Client: The target is a transcription elongation factor GreA/GreB domain protein.

Target sequence: METKSLSLSKSDFKLLKEHLEKSNMSAYNKEKLQAELKAATIYTEEELPSDVVCLKSEARIANVKTGKEFTFKLVMPEEANIKAQKVSVFAPIGIALFGYRTGDSINWEMPDGIQEFKILEVNRL

Starting minibinder: NSAGDPERAASVSDETHREVLRVLRRILRMFRRGATGRQVKRFAERQARKYRRRLGDEFKELLDFYMLLLSPNPKAFEANLRIEEQ

Computed backbone of the complex, before any changes:
């Protein structure tokens, strides 16, 4: 089956792993992320590809079914500001996208069911 | 209400933000009372149509963004909303 390999810096891998253990995400999302972390490719900060969703990056994504697009910056929680499109890396969608690259798609549980999002563009800030 | 700051130019109006937060609080109450995700989605769609004439598409865009960011279960939804309000 298609399992997309995450691309993570060493520090981001540790952040995600620690947060995953403490988070209140759904069982579906938690199991999916655990499997993806197991298969992740770990990079130094300098070697991390520029199109990877990571801390201090801006991502543009689209809901595959509806075409609805969202653009936001991934930041630490103390810098989060939804009015300025700054989203905590620990917000559910932030965790779901972390380590994926331009062109990747993810499945994520929403109130009305599983939704598929495609990453259209990532810019390192 | 005038802003020369580029980041402010990208920000949603205060009126729209206040009204979206009011709707999100209603959604939280619906979840606490056992509303399904389908019921919440329909409610959100009705609110977007209701506010379109006064607040335009900006209301819908921000509401959709919050719905993307928040978890489908009541405990996570409440926690995330409180963080965003602070």
């Amino acid at each position: 089956m298609e399992t997309k390999s995450l691309s993570l810096s060493k520090s981001d891998f540790k952040l995600l792993k620690e947060h995953l253990e403490k988070s209140n995400m759904s069982a579906y999302n938690k199991e999916k992320l655990q499997a993806e972390l197991k298969a992740a490719t770990i990079y130094t900060e300098e070697e991390l590809p520029s199109d990877v969703v990571c801390l201090k990056s801006e991502a543009r994504i689209a809901n595959v079914k509806t075409g609805k697009e969202f653009t936001f910056k991934l930041v630490m929680p103390e810098e989060a500001n939804i009015k300025a499109q700054k989203v905590s890396v620990f917000a559910p969608i932030g965790i779901a996208l972390f380590g994926y690259r331009t062109g990747d798609s993810i499945n994520w549980e929403m109130p009305d069911g599983i939704q598929e999002f495609k990453i259209l563009e990532v810019n390192r800030l | 209400n005038s802003a020369g700051d580029p980041e402010r130019a990208a920000s949603v109006s205060d009126e729209t933000h206040r009204e979206v937060l009011r709707v999100l609080r209603r959604i939280l109450r619906m979840f606490r009372r056992g509303a399904t995700g389908r019921q919440v989605k329909r409610f959100a769609e009705r609110q977007a149509r209701k506010y379109r004439r006064r607040l335009g598409d900006e209301f819908k865009e921000l509401l959709d963004f919050y719905m993307l960011l928040l978890s489908p279960n009541p405990k996570a939804f409440e926690a995330n909303l409180r963080i965003e309000e602070q």

Consultant: Every structure and binding outcome here comes from computation, not experiment.

Client: Could you check whether changing binder Asp14 to Ser and Glu84 to Lys gives the target a stronger partner?

Consultant: No, a roughly equivalent one is predicted. In helix 2, Ser14 gives up a salt bridge with target Lys83, and in helix 5, Lys84 loses the packing against target Ile82. Neither contact seems essential. The starting design remains the template, the best design so far.

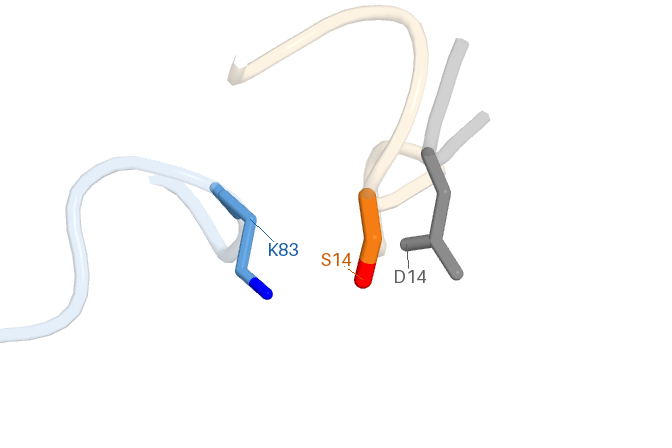
Asp14 to Ser beside target Lys83, with the old side chain gray, the new one orange and target residues blue. Throughout, dashed lines are the polar contacts of just the one model drawn; the text follows the consensus of the predictions, so the two can differ.

Client: With Arg8 to Phe and Asn80 to Val, would the complex be more or less stable?

Consultant: Far more stable, as modelled. Arg8, in helix 1, has no lasting contact, whereas the Phe8 backbone hydrogen-bonds to target Gln85. Val80 loses a faint touch on target Pro92. Binder Ala3 and Gly4 also pair their backbones with target strand residues Thr71 and Glu69, which may explain the gain, though neither replacement can be credited alone. This becomes the template.

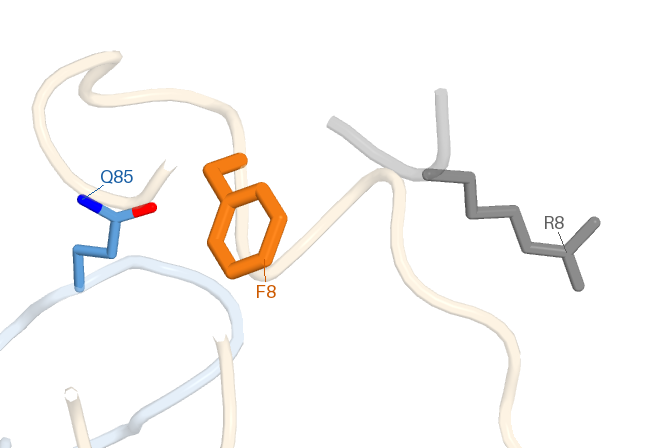
Arg8 to Phe near target Gln85, with the old binder laid onto the new pose.

Client: Do Pro72 to Ile and Ala76 to Met disrupt association?

Consultant: Yes, predicted association suffers badly. The binder's loop residue Pro72 rests against target Glu109, Met110 and Pro111, while Ile72 keeps only Glu109. Met76 reaches target Pro92, but the binder shifts and its N-terminal backbone pairing is lost. Proline's rigidity may help position the loop.

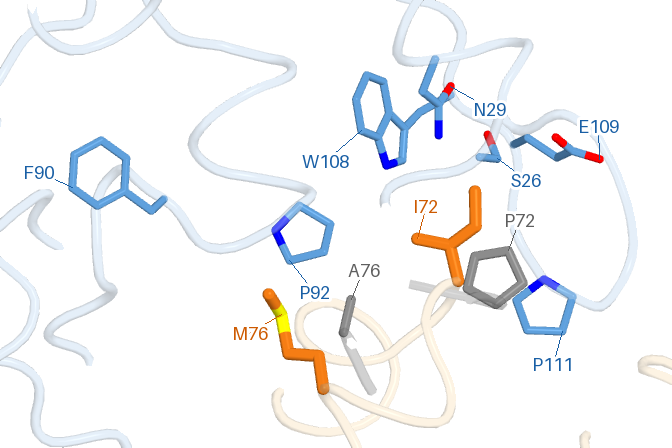
Pro72 to Ile and Ala76 to Met, with target residues including Pro92, Glu109 and Pro111.

Client: Does Gly4 to Tyr strengthen the binder's hold?

Consultant: No, computed binding gets much weaker. Gly4 makes backbone hydrogen bonds with target Glu69 and Thr71, whereas Tyr4 merely brushes target Glu58 and Lys73. The pose shifts, and binder Ala3 and Asp5 lose their hydrogen bonds too. Glycine's small size and flexibility probably let this loop lie along the strand.

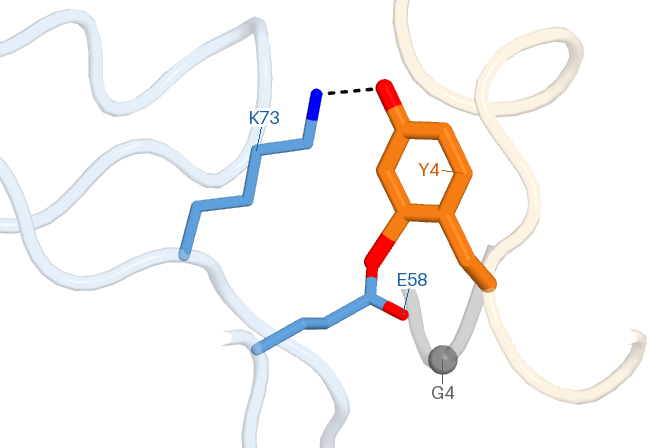
Gly4 to Tyr near target Glu58 and Lys73, with the old binder laid onto the new pose.

Client: Suppose Ala3 to Tyr, Asp64 to Trp and Ala76 to Asn go in. Is binding predicted to drop?

Consultant: Yes, it is predicted to drop steeply. Tyr3 lies against target Gln85, abandoning alanine's packing on Phe70 and backbone pairing with Thr71. In helix 4, Trp64 trades the salt bridge to target Lys68 for contact with Met110, while Asn76 only grazes target Pro92. The binder shifts, and either bulky ring could be responsible.

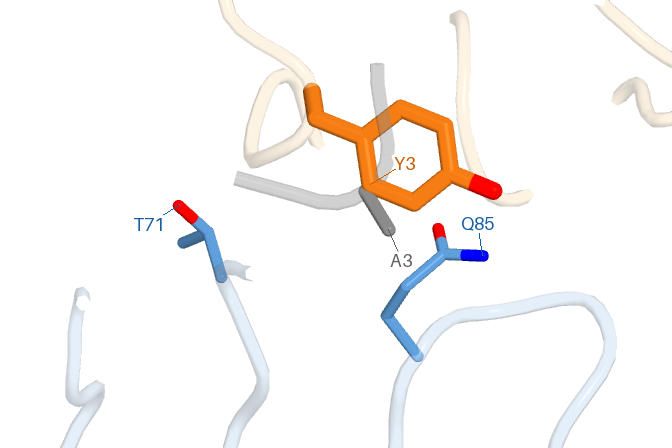
Ala3 to Tyr near target Thr71 and Gln85, with the old binder laid onto the new pose.

Client: Would Gly4 to Gln, Val40 to Tyr and Leu68 to Tyr make a stronger partner?

Consultant: No, a far weaker one is predicted, with no reliable placement from which to read new contacts. In the template, Gly4 pairs with the target strand, Val40 meets target Pro111 and Asp112, and Leu68 sits among target Ile61, Phe70, Phe72, Ile93, Met110 and Phe117. Tyrosine may be too large and polar for that hydrophobic pocket, but any of these replacements could contribute.

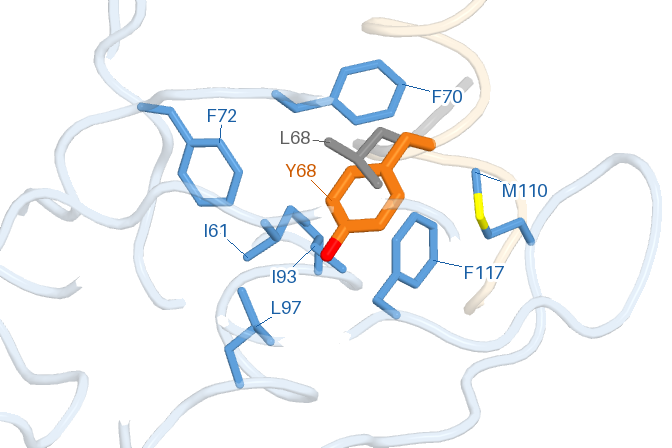
Leu68 to Tyr laid onto the earlier pose, among target residues including Phe70, Ile93 and Phe117.

Client: How does stability respond to Lys60 to Glu, Leu68 to Val and Glu84 to Ile?

Consultant: The modelled complex is more stable. Glu60, in helix 4, removes a positive charge beside target Lys68, plausibly easing repulsion. The shorter Val68 stays in the pocket, losing target Ile61 and Phe72 but adding a backbone hydrogen bond to Trp108. Ile84 offers target Ile82 a more hydrophobic neighbor. Their effects cannot be separated, and all enter the template.

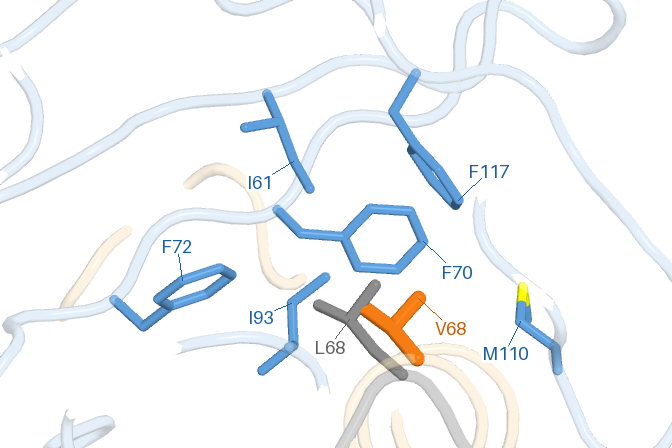
Leu68 to Val among target Ile61, Phe70, Phe72, Ile93, Met110 and Phe117.

Client: Is association disrupted by Ala9 to Leu with Val68 to Leu?

Consultant: No, the prediction is that it is promoted. In helix 1, Leu9 keeps alanine's contacts with target Lys83 and Gln85 and extends to Ile82. Leu68 packs against the same pocket residues as valine, with its backbone bonding to target Ile93 instead of Trp108. Extra nonpolar surface may help at either position. Both are carried forward.

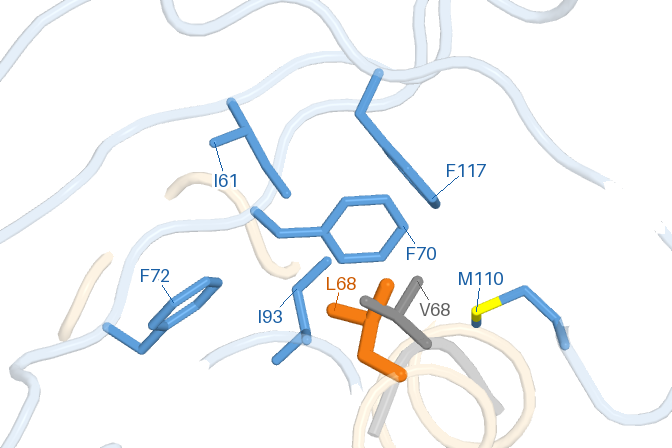
Val68 to Leu among target Ile61, Phe70, Phe72, Ile93, Met110 and Phe117.

Client: Do Val40 to Phe and Lys75 to Ser tighten the hold?

Consultant: No, binding is expected to weaken. Val40, in helix 3, fits against target Pro111 and Asp112, while Phe40 hardly reaches Pro111. Binder Phe31 and Lys41 also lose their packing on that loop, suggesting the ring fits poorly. Ser75 gives up only a marginal contact with target Asn24.

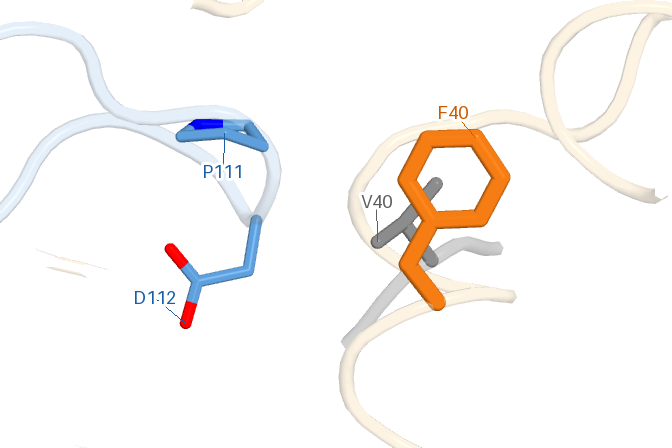
Val40 to Phe beside target Pro111 and Asp112.

Client: Assume Val80 to Asn is introduced alone. Does predicted binding drop?

Consultant: No, it is predicted to rise. Valine makes no consistent contact from helix 5, whereas asparagine settles against target Pro92. A polar side chain may suit this spot better. The template takes Asn80 back, and the result suggests that Phe8 drives the earlier paired gain.

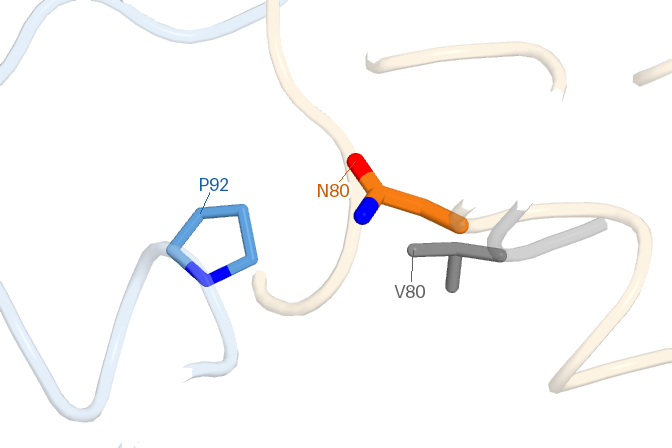
Val80 to Asn beside target Pro92.

Client: Could you check whether Lys41 to Tyr makes a stronger partner than the template?

Consultant: No, the two are computed to be about equivalent. Tyr41 keeps helix 3 against target Asp112 and removes a like charge near target Lys65. That relief may be offset by losing attraction to the aspartate. The template keeps lysine.

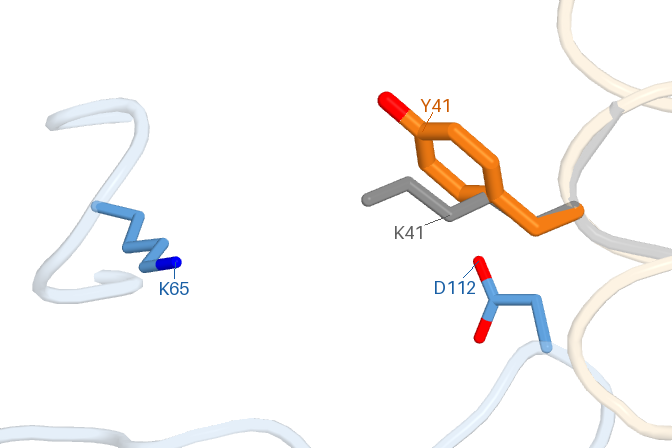
Lys41 to Tyr near target Lys65 and Asp112.

Client: Would Leu9 to Tyr and Leu70 to Trp leave the complex more or less stable?

Consultant: Much less stable, by prediction. Tyr9 loses target Ile82 and the backbone bond to Gln85, and binder Phe8 and Ala10 lose their backbone bonds as well. Trp70 packs against target Met110 and Pro111, where leucine only skims Pro92 and Pro111. The disturbance around helix 1 may outweigh that added packing.

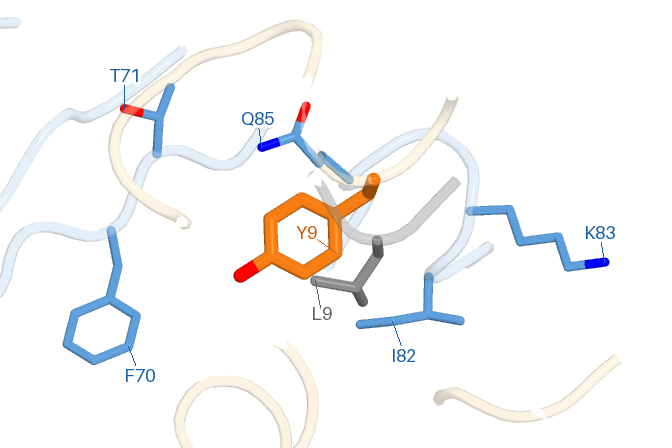
Leu9 to Tyr with target Phe70, Thr71, Ile82, Lys83 and Gln85.

Client: Does Ile83 to Tyr disrupt association?

Consultant: No, modelled association is essentially unaffected. Binder Ile83, in helix 5, scarcely meets target Ile82. Tyrosine packs against target Ala80 and Ile82 and hydrogen-bonds to the backbone of target Pro77. The contacts do not explain why this brings no gain. Isoleucine stays.

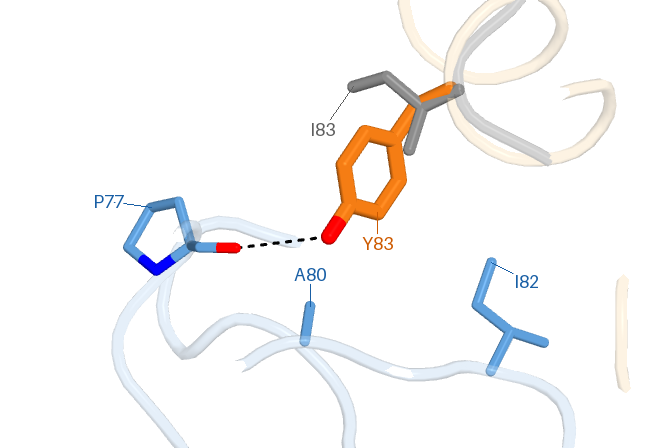
Ile83 to Tyr with target Pro77, Ala80 and Ile82.

Client: Do Asp5 to Glu and Asp64 to Pro strengthen binding?

Consultant: No, predicted binding is far weaker. Glu5 loses the backbone bond to target Gln85. Pro64 touches target Lys68 and Phe70 but cannot form aspartate's salt bridge, and proline may distort helix 4. The strand pairing by binder Ala3 and Gly4 also disappears, and either replacement could be the cause.

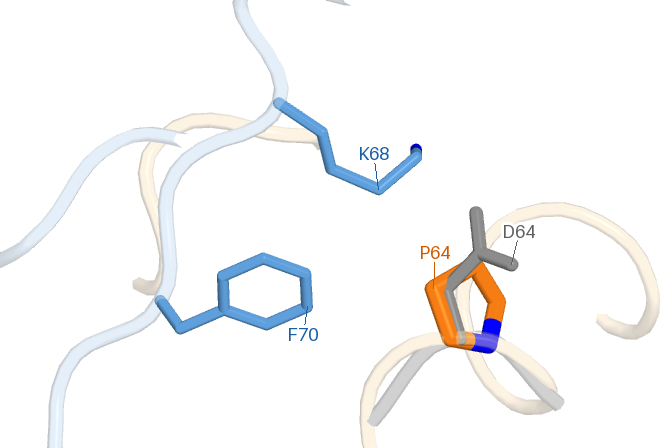
Asp64 to Pro beside target Lys68 and Phe70.

Client: With Ala3 to Glu, Leu68 to Lys and Asn80 to Lys, is binding expected to fall?

Consultant: Yes, a large fall is expected. The binder adopts a different pose, and none of the new residues keeps a steady contact. Gone are Ala3 on target Phe70 and Thr71, Leu68 in the pocket, and Asn80 on target Pro92. The cost of burying a charge makes Lys68 on the binder a likely contributor, though it is not tested alone.

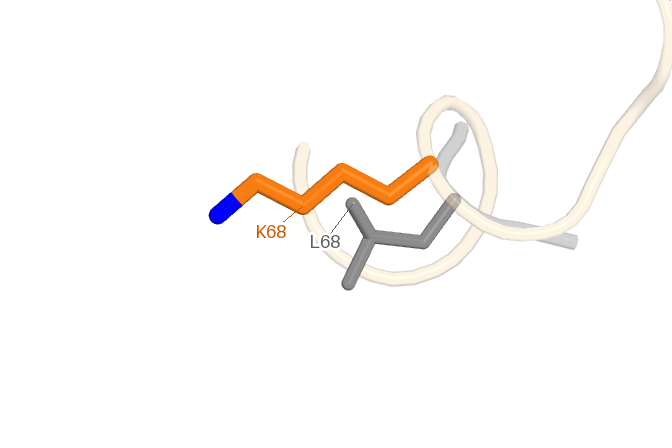
Leu68 to Lys, with the old binder laid onto the new pose and no target residue close enough to draw.

Client: Do Lys41 to Val and Ser71 to Val give the target a stronger partner?

Consultant: No, a much weaker one in the predictions. Val41 keeps target Asp112 and adds Pro111, but binder Val40 loses both. Loop residue Ser71 lightly touches target Asn24, Pro92 and Pro111, whereas Val71 presses on target Pro92 and Trp108, and binder Asn73 leaves target Asn24. The valines may gain contacts at their neighbors' expense. The template is unchanged.

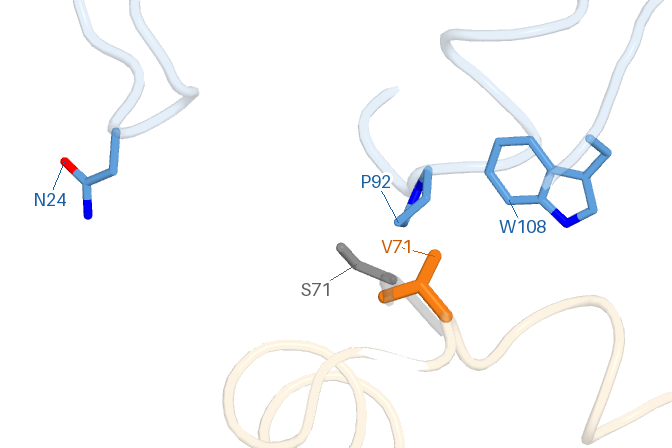
Ser71 to Val near target Asn24, Pro92 and Trp108.

Client: Which design is best overall?

Consultant: The variant that restores Asn80, with predicted binding far better than the start. It carries Arg8 to Phe, Ala9 to Leu, Lys60 to Glu and Glu84 to Ile.

Its sequence: NSAGDPEFLASVSDETHREVLRVLRRILRMFRRGATGRQVKRFAERQARKYRRRLGDEFEELLDFYMLLLSPNPKAFEANLRIIEQ

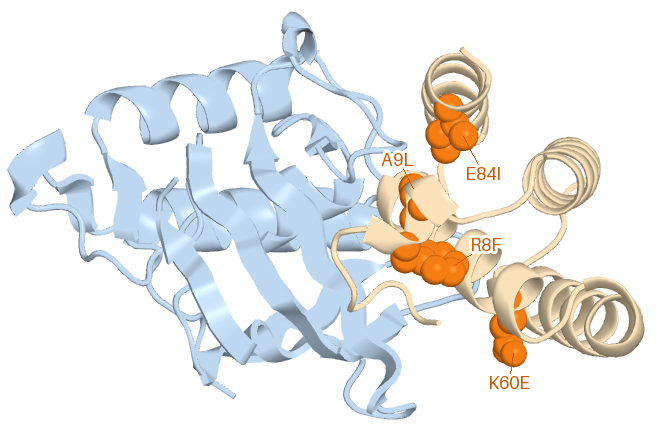
The final complex, with the target pale blue, the binder pale orange and side chains that differ from the start as orange spheres.

Client: What does this target want from a binder?

Consultant: The predictions favor a hydrophobic center on helix 4: Leu68 against target Phe70, Ile93 and Phe117, flanked by binder Phe65 and Leu69. Valine also appears tolerated at 68. Beside them, acidic Glu60 and Asp64 form salt bridges with target Lys68.

They also favor small residues at binder positions 3 and 4, pairing with the backbone of target Thr71 and Glu69, followed by Phe8 and Leu9 along the target loop from Ile82 to Gln85. Around these, Val40 meets target Pro111, Pro72 meets target Glu109 and Met110, Asn80 meets target Pro92, and Ile84 meets target Ile82.

They argue most directly against bulk at binder position 4 and valine at 80. Less certainly, because the replacements come in groups, they discourage large rings at 3, 9 and 40, lysine or tyrosine at 68, and losing Asp64 or Pro72. Added side-chain contacts do not pay in these variants when the backbone hydrogen bonds of the strand pairing are lost.